The binder covers a mostly helical surface of the regulatory protein RecX from a Clostridiales bacterium, where exposed leucine and isoleucine side chains lie among numerous lysines, beside a loop bearing a tyrosine.

Target sequence: MEETNKFKGCKSGFTITEELKQKDKIKTRLLKFIIFKKRTENEVFNKFKDEYDNELLCEVIQQLKELKYIDDQEYIEKYILDALNLKALSMKELRFKLQSKEIPRNLIDKYFEEHYDELYEYEIKSAKKMFEKKSNKEPQDIKNYLFRKGYLSETIRIAQEEFIEENNG

Starting design, a 74-residue minibinder: NEEEIYLRFYRIGEDLEELFSLRNLSNREWRMAILLVLIARLILRALYDIEIRRIRRRGRRRGRRGRRRRRRRR

Predicted starting complex, target first:
């Protein structure tokens, strides 16, 4: 939490045209950075914060956010959708992976709150896949493995119960 | 009037960026849209530079002629 305000008065020295020219240079660099890979807002800021005036950089980032060239909400949505379709992960693992992308915790928390039921059911299904894949191992070893991966005790219990019921019927 | 010319090109660039506003695009479509915006911005910058050079050359030639041909009577 280091909020050093060193940019007071910087804009008073710029004509409107000079300011726009500087923003144009920044915008070109940001567009080149994001064309290869979608980026979070903080990835963009941290990449360029030592290269450009930070107030101007933030203004350009805000313009790109308004136009959806930078969109942390969309980043979360697509990341989670891909993970749900291609991977078997706990909700804790999903949170950790999103946090490693420098996404603010409040946006991640909001997404998980709004989609909790879907993610909870996904975690149960993900855990059931592990019981199926590891069916030759002792059930307690599977549960311990899932617990260490961050699965909730409740989702592990439900997954085990559903796995047993499906195989006894 | 250089400022007015710059603002005109700047607004054209903004209109192109808004046209390619980017939700619900595939990754390939998204990269193509950004590439097109980058190319357009490069072209606009070059056209602006050419126009400004023309204006500055004309201004310098007229100013130099005006000083040489203007003779004060004393």
């Amino acid at each position: 939490m280091e909020e050093t305000n060193k940019f007071k008065g910087c804009k008073s020295g710029f004509t409107i045209t000079e300011e726009l020219k500087q923003k144009d240079k920044i915008k070109t660099r940001l567009l080149k950075f994001i064309i290869f890979k979608k980026r979070t807002e903080n990835e963009v800021f941290n990449k360029f914060k030592d290269e450009y005036d930070n107030e101007l950089l933030c203004e350009v980032i805000q313009q790109l956010k308004e136009l959806k060239y930078i969109d942390d909400q969309e980043y979360i949505e697509k990341y989670i959708l891909d993970a749900l379709n291609l991977k078997a992960l706990s909700m804790k693992e999903l949170r950790f992976k999103l946090q490693s992308k420098e996404i603010p915790r409040n946006l991640i928390d909001k997404y998980f709150e709004e989609h909790y039921d879907e993610l909870y059911e996904y975690e149960i299904k993900s855990a059931k896949k592990m019981f199926e894949k590891k069916s030759n191992k002792e059930p307690q070893d599977i549960k311990n493995y899932l617990f260490r991966k961050g699965y909730l005790s409740e989702t592990i219990r439900i997954a085990q119960e559903e796995f047993i019921e499906e195989n006894n019927g | 009037n250089e400022e007015e010319i710059y603002l005109r090109f700047y607004r054209i660039g903004e209109d192109l960026e808004e046209l390619f506003s980017l939700r619900n695009l595939s990754n390939r479509e998204w990269r193509m849209a950004i590439l097109l915006v980058l190319i357009a911005r490069l072209i606009l910058r070059a056209l602006y530079d050419i126009e400004i050079r023309r204006i500055r050359r004309r201004g310098r030639r007229r100013g130099r002629r005006g000083r040489r041909r203007r003779r004060r009577r004393r």

Initially, binder helix 1 runs from target T17 and L20 to target L67, K68 and Y69. Helix 2 covers target L31 and I35 and extends toward target D24 and T28. All structures are computed, and the effect of each substitution is inferred from them rather than measured. Each mutant is made from and compared with the template, the best design up to that point.

## Mutant 1: L35→A

Introducing L35→A into helix 2 leaves the predicted affinity about unchanged. Leucine rests against target I35, whereas alanine only grazes it, suggesting that this contact is dispensable in the starting design. The substitution is not kept.

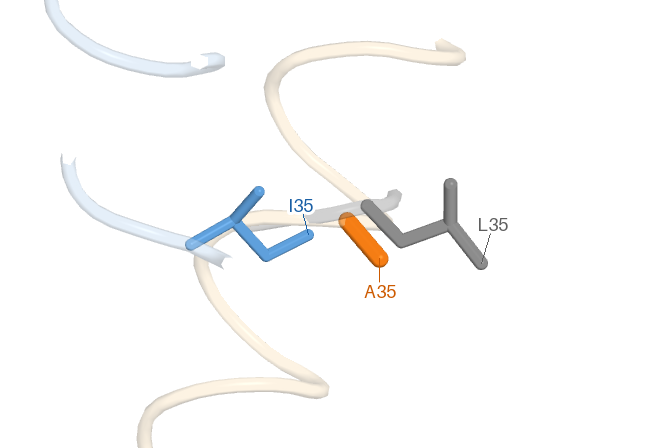
L35→A beside target I35, with the old side chain gray, the new one orange and target residues blue. Each close-up shows one of several predicted models, with close polar atoms joined by dashes; only those that persist from model to model count as bonds in the text.

## Mutant 2: L22→I, N27→Q, V37→F, R41→N

Together, L22→I, N27→Q, V37→F and R41→N are predicted to make the binder inferior to the template. I22 gains contacts along target L67 to Y69, F37 meets target L31, L67 and Y69, and Q27 stays peripheral. N41 hydrogen-bonds to target K27 but lacks arginine's links to target D24 and T28. That loss may outweigh the added packing, although no substitution is isolated.

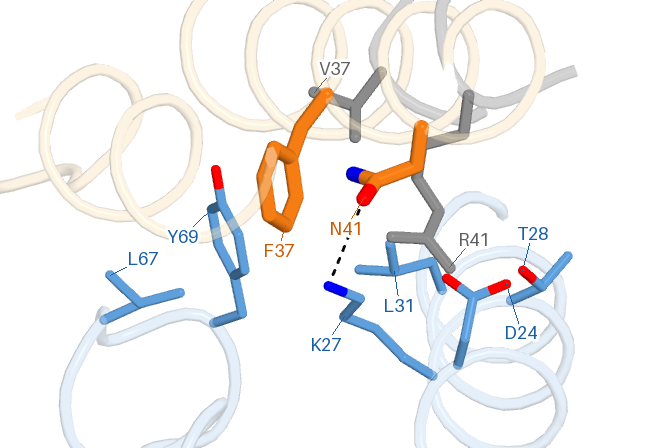
R41→N and V37→F with target D24, K27, T28, L31, L67 and Y69.

## Mutant 3: E3→P, V37→D, L38→M, R41→L

With E3→P, V37→D, L38→M and R41→L, the binder is expected to bind less tightly. P3 largely withdraws from target T17, while M38 adds contact with target I35. D37 hydrogen-bonds to target Y69 but places a charge against nonpolar target L31, and L41 cannot form the salt bridge to target D24. Either mismatch could contribute.

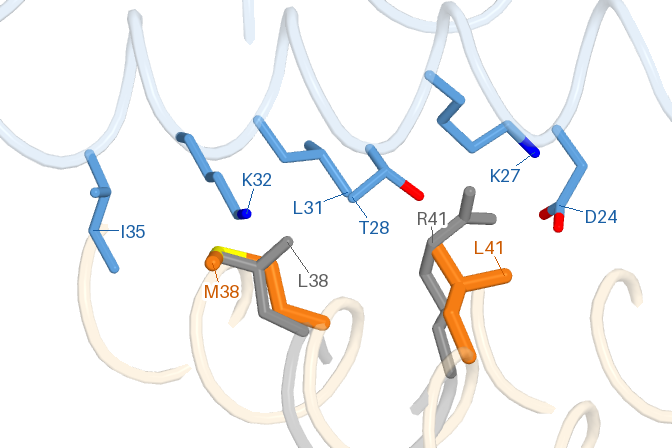
R41→L and L38→M with target D24, K27, T28, L31, K32 and I35.

## Mutant 4: R23→E

The modelled effect of R23→E on binding, judged against the template, is a reduction. This helix 1 arginine lies along target K68, despite their like charges, and forms a salt bridge with target D71. Glutamate scarcely reaches the lysine and loses the bridge, so the charge reversal appears to give up one partner without securing another.

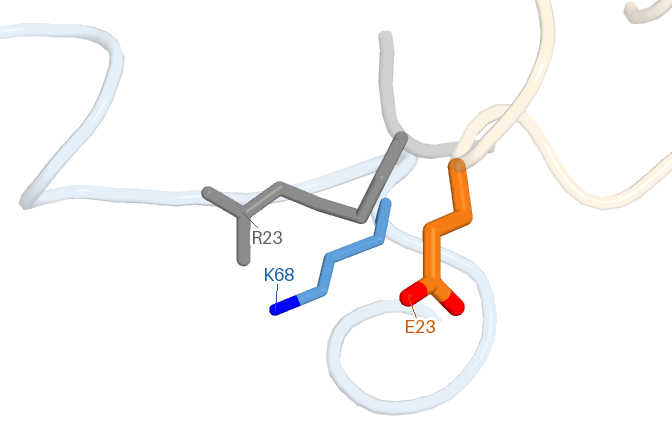
R23→E near target K68, with the old binder superimposed on the new pose.

## Mutant 5: Y48→N

Introducing Y48→N into helix 2 decreases the predicted affinity. Tyrosine only brushes target K21, and asparagine has no consistent partner. Elsewhere, binder R41 loses its hydrogen bond to target T28, while binder E14 and R31 gain hydrogen bonds. These mixed changes do not clearly explain the result.

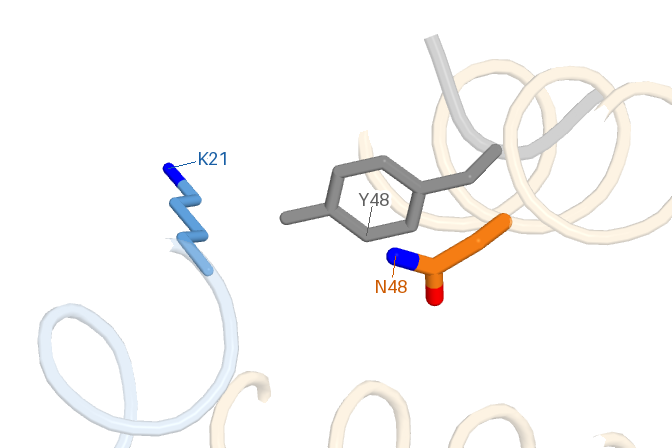
Y48→N near target K21.

## Mutant 6: L35→Q

In terms of predicted binding, L35→Q puts the binder on par with the template, which is retained. Glutamine preserves leucine's contact with target I35, plausibly through its methylene groups, although binder W30 loses contact with target K37.

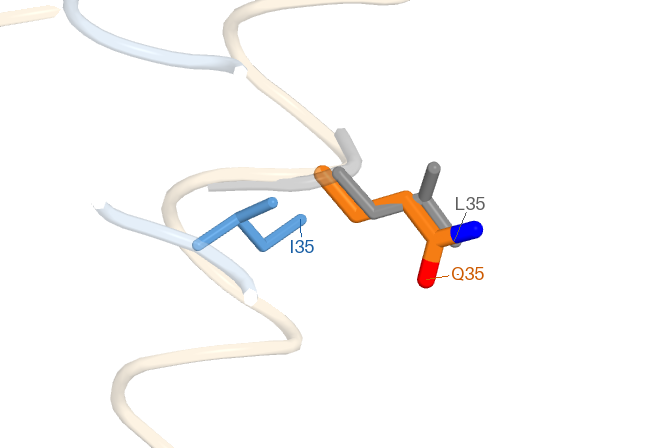
L35→Q beside target I35.

## Mutant 7: R41→A

With R41→A, the binder is expected to bind far less tightly. From helix 2, arginine forms a salt bridge with target D24, hydrogen-bonds to that residue's backbone and to target T28, and lies along target K27. Alanine has neither the reach nor the charge for this, and the mutant cannot be placed reliably on the target. R41 therefore appears to be an anchor.

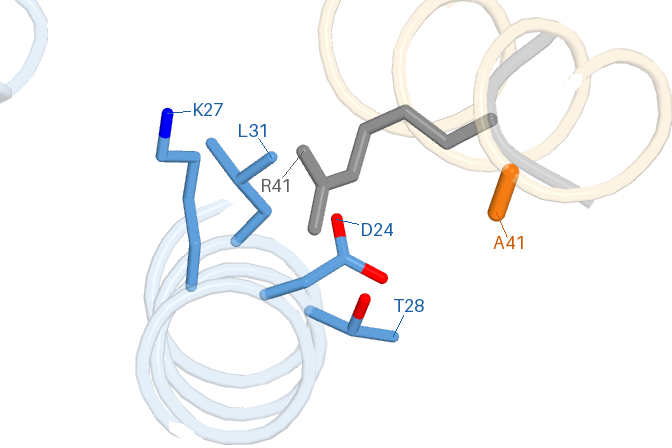
R41→A superimposed on the template's pose, with target D24, K27, T28 and L31.

## Mutant 8: N27→D

The computed effect of N27→D, in the loop between the binder's helices, is neutral. A glancing contact with target K38 gives way to a salt bridge with target K78. Ion pairs at an interface's edge compete with water, which may explain the lack of benefit. The template stands.

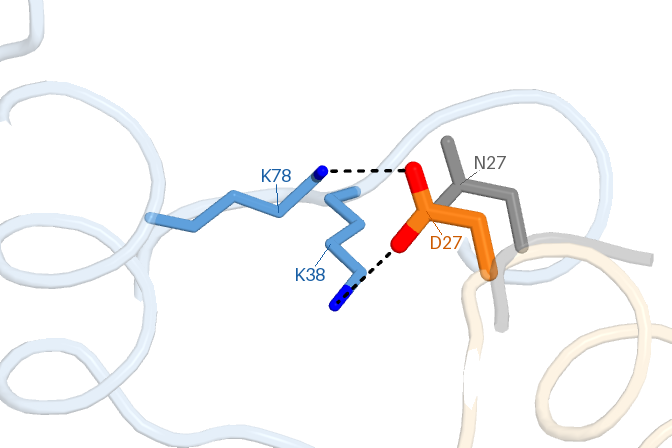
N27→D with target K38 and K78.

## Mutant 9: Y6→W, L22→V, L35→V, V37→I

Introducing Y6→W, L22→V, L35→V and V37→I leaves the predicted affinity essentially unchanged. W6 covers target T17, L20 and K21 as tyrosine does, position 22 stays off the target, V35 still meets target I35, and I37 settles against target Y69. These conservative substitutions may be individually neutral or may offset one another, and none is kept.

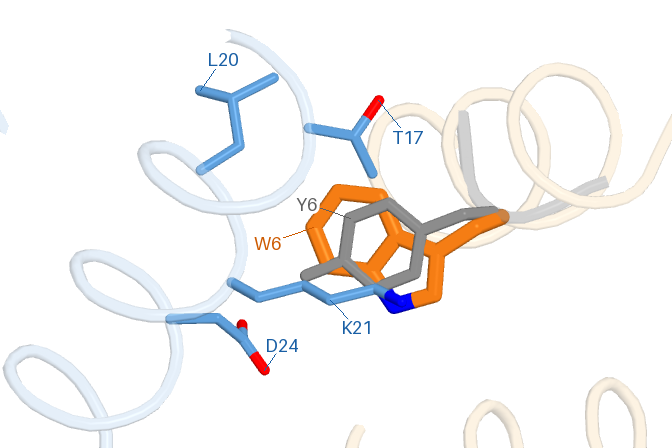
Y6→W with target T17, L20, K21 and D24.

## Mutant 10: Y10→Q

Y10→Q in helix 1 yields a binder predicted to match the template. Tyrosine's contact with target L20 disappears, and glutamine only skims target D24. The ring thus seems inessential here, and the starting design remains the template.

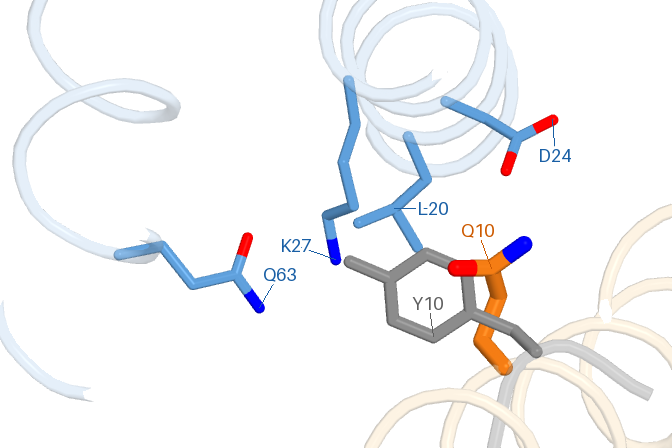
Y10→Q with target L20, D24, K27 and Q63.

## Mutant 11: R41→L

With R41→L alone, the binder is expected to bind much more weakly, and no reliable bound arrangement emerges. Nonpolar bulk apparently cannot replace arginine's polar links to target D24 and T28. The same substitution accompanies a smaller decline in mutant 3, so the other changes there may partly compensate.

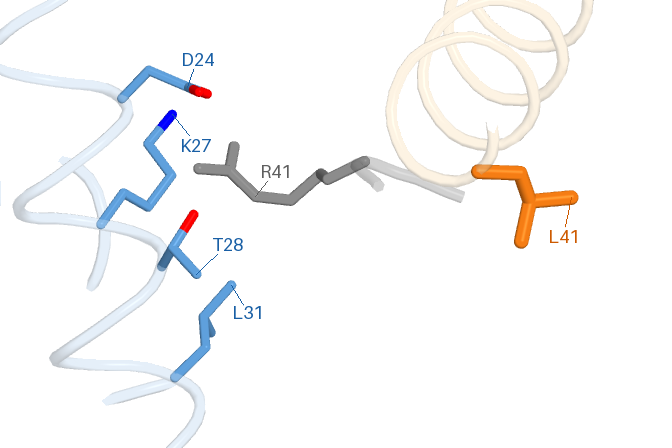
R41→L superimposed on the template's pose, with target D24, K27, T28 and L31.

## Mutant 12: V37→L

The predicted effect of V37→L in helix 2 is an improvement. Valine hardly reaches target L31 and Y69, whereas the longer leucine sits against both, probably filling the nonpolar space between them. Binder R41 also gains contact with target L31, and binder S21 trades its hydrogen bond to target L67 for one to target Y69. This mutant becomes the template.

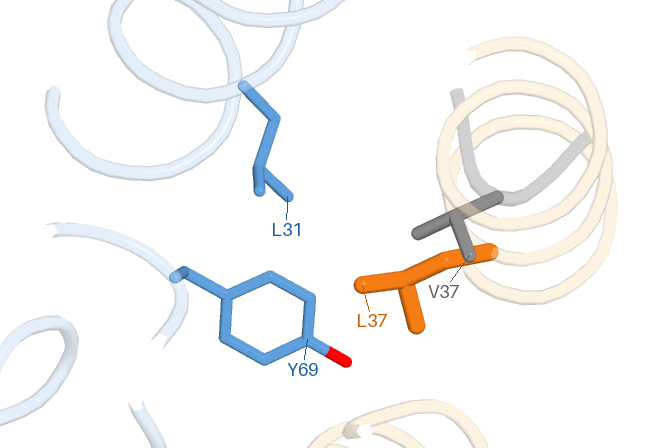
V37→L with target L31 and Y69.

## Mutant 13: L35→Q

Introducing L35→Q into the L37-bearing template decreases its predicted affinity. Both side chains touch target I35, so the contacts offer no explanation. The contrast with mutant 6 suggests that a substitution tolerated in one background can be costly in another.

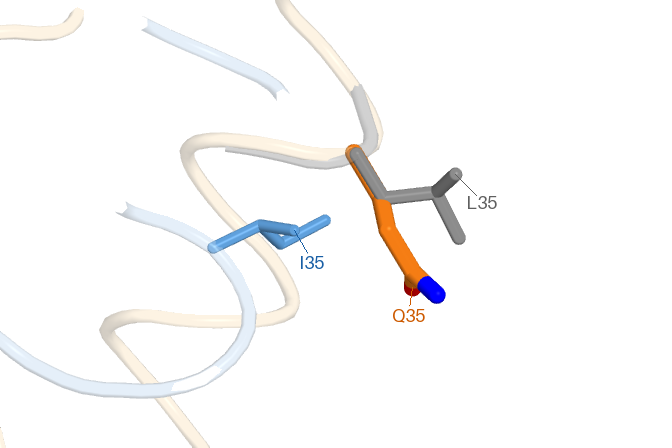
L35→Q next to target I35.

## Mutant 14: E17→D

In terms of modelled binding, E17→D in helix 1 makes the binder superior to the template. Aspartate keeps the salt bridge to target K27 and the backbone hydrogen bond to target Y69, but no longer lies against the lysine. Binder R41 retains its salt bridge to target D24 while losing its hydrogen bonds to that residue's backbone and target T28, and its packing against target K27. The shorter acid may hold its ion pair at a lower cost in flexibility, though the contacts alone do not explain the gain. D17 is carried forward.

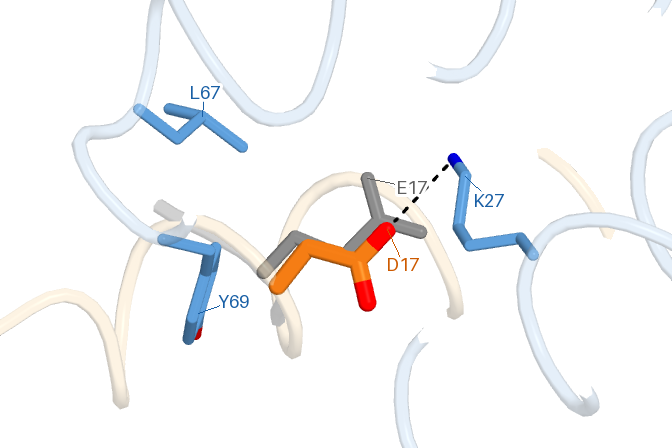
E17→D with target K27, L67 and Y69.

## Mutant 15: Y10→I, R31→K, L35→N, R41→K

With Y10→I, R31→K, L35→N and R41→K, the binder is expected to bind less tightly. I10 loses tyrosine's contacts with target L20 and D24. K31 and N35 both remain against target I35, and K31 also reaches target F36. K41, although still positive, lacks the salt bridge to target D24 and stays near the like charge of target K27. This fits the earlier sensitivity of position 41, but the other substitutions may share responsibility.

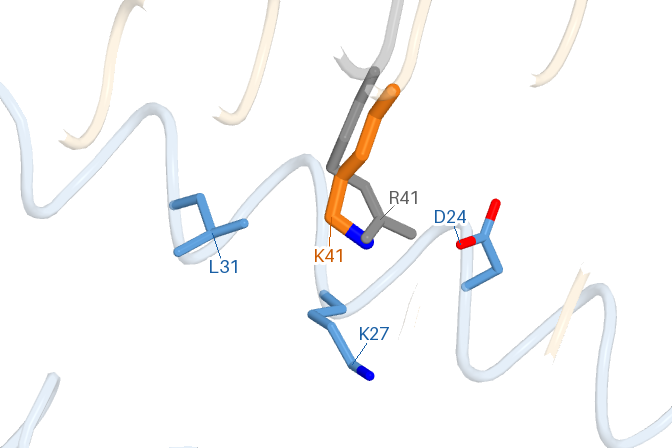
R41→K with target D24, K27 and L31.

## Mutant 16: Y6→A, N24→L, L25→Q, L38→I

The combined effect of Y6→A, N24→L, L25→Q and L38→I is a predicted improvement, and all are kept. At the end of helix 1, L24 lies against target K68 and Y69, where asparagine has no lasting contact. A6 retains only target T17, but binder E3, L7 and Y10 gain contacts with target I16, L20 and K23, respectively. In the loop, Q25 loses a backbone hydrogen bond to target K78, while in helix 2, I38 still meets target L31 and K32. The added nonpolar contact and a resettled helix 1 are plausible causes, but they cannot be separated.

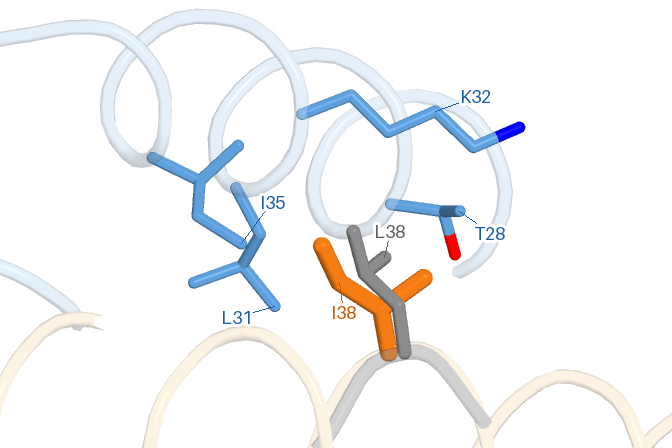
L38→I with target T28, L31, K32 and I35.

## The resulting design

Mutant 16 is the best design overall and is predicted to bind far better than the starting design. It carries Y6→A, E17→D, N24→L, L25→Q, V37→L and L38→I.

Final sequence: NEEEIALRFYRIGEDLDELFSLRLQSNREWRMAILLLIIARLILRALYDIEIRRIRRRGRRRGRRGRRRRRRRR

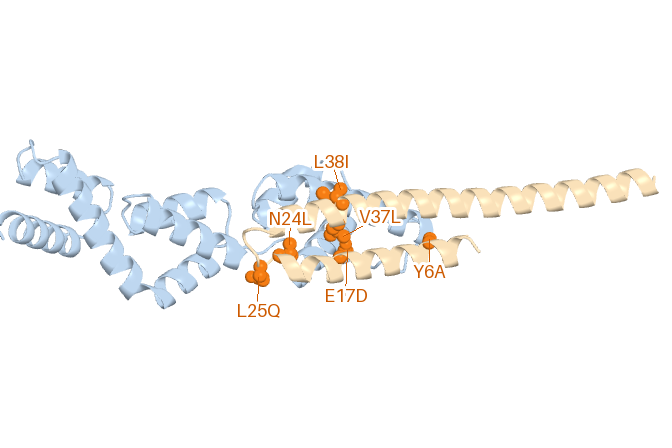
The final complex, with the target pale blue, the binder pale orange and side chains that differ from the start as orange spheres.

The predictions favor a nonpolar core bordered by specific ion pairs. Binder I34, L35, L37 and I38 cover the patch formed by target L31, I35 and Y69, with leucine preferred over valine at 37. Binder W30 and R31 flank this core, and binder S21 and L24 engage the target's Y69 loop. The favored charges are arginine at binder position 41, paired with target D24 (which binder R45 also reaches in the final complex), and aspartate rather than glutamate at 17, paired with target K27. Binder positions 6, 10 and 27 appear more permissive.

Above all, the predictions argue against replacing binder R41, since every mutant lacking it fares worse. They also disfavor glutamate at 23, asparagine at 48 and, once L37 is present, glutamine at 35.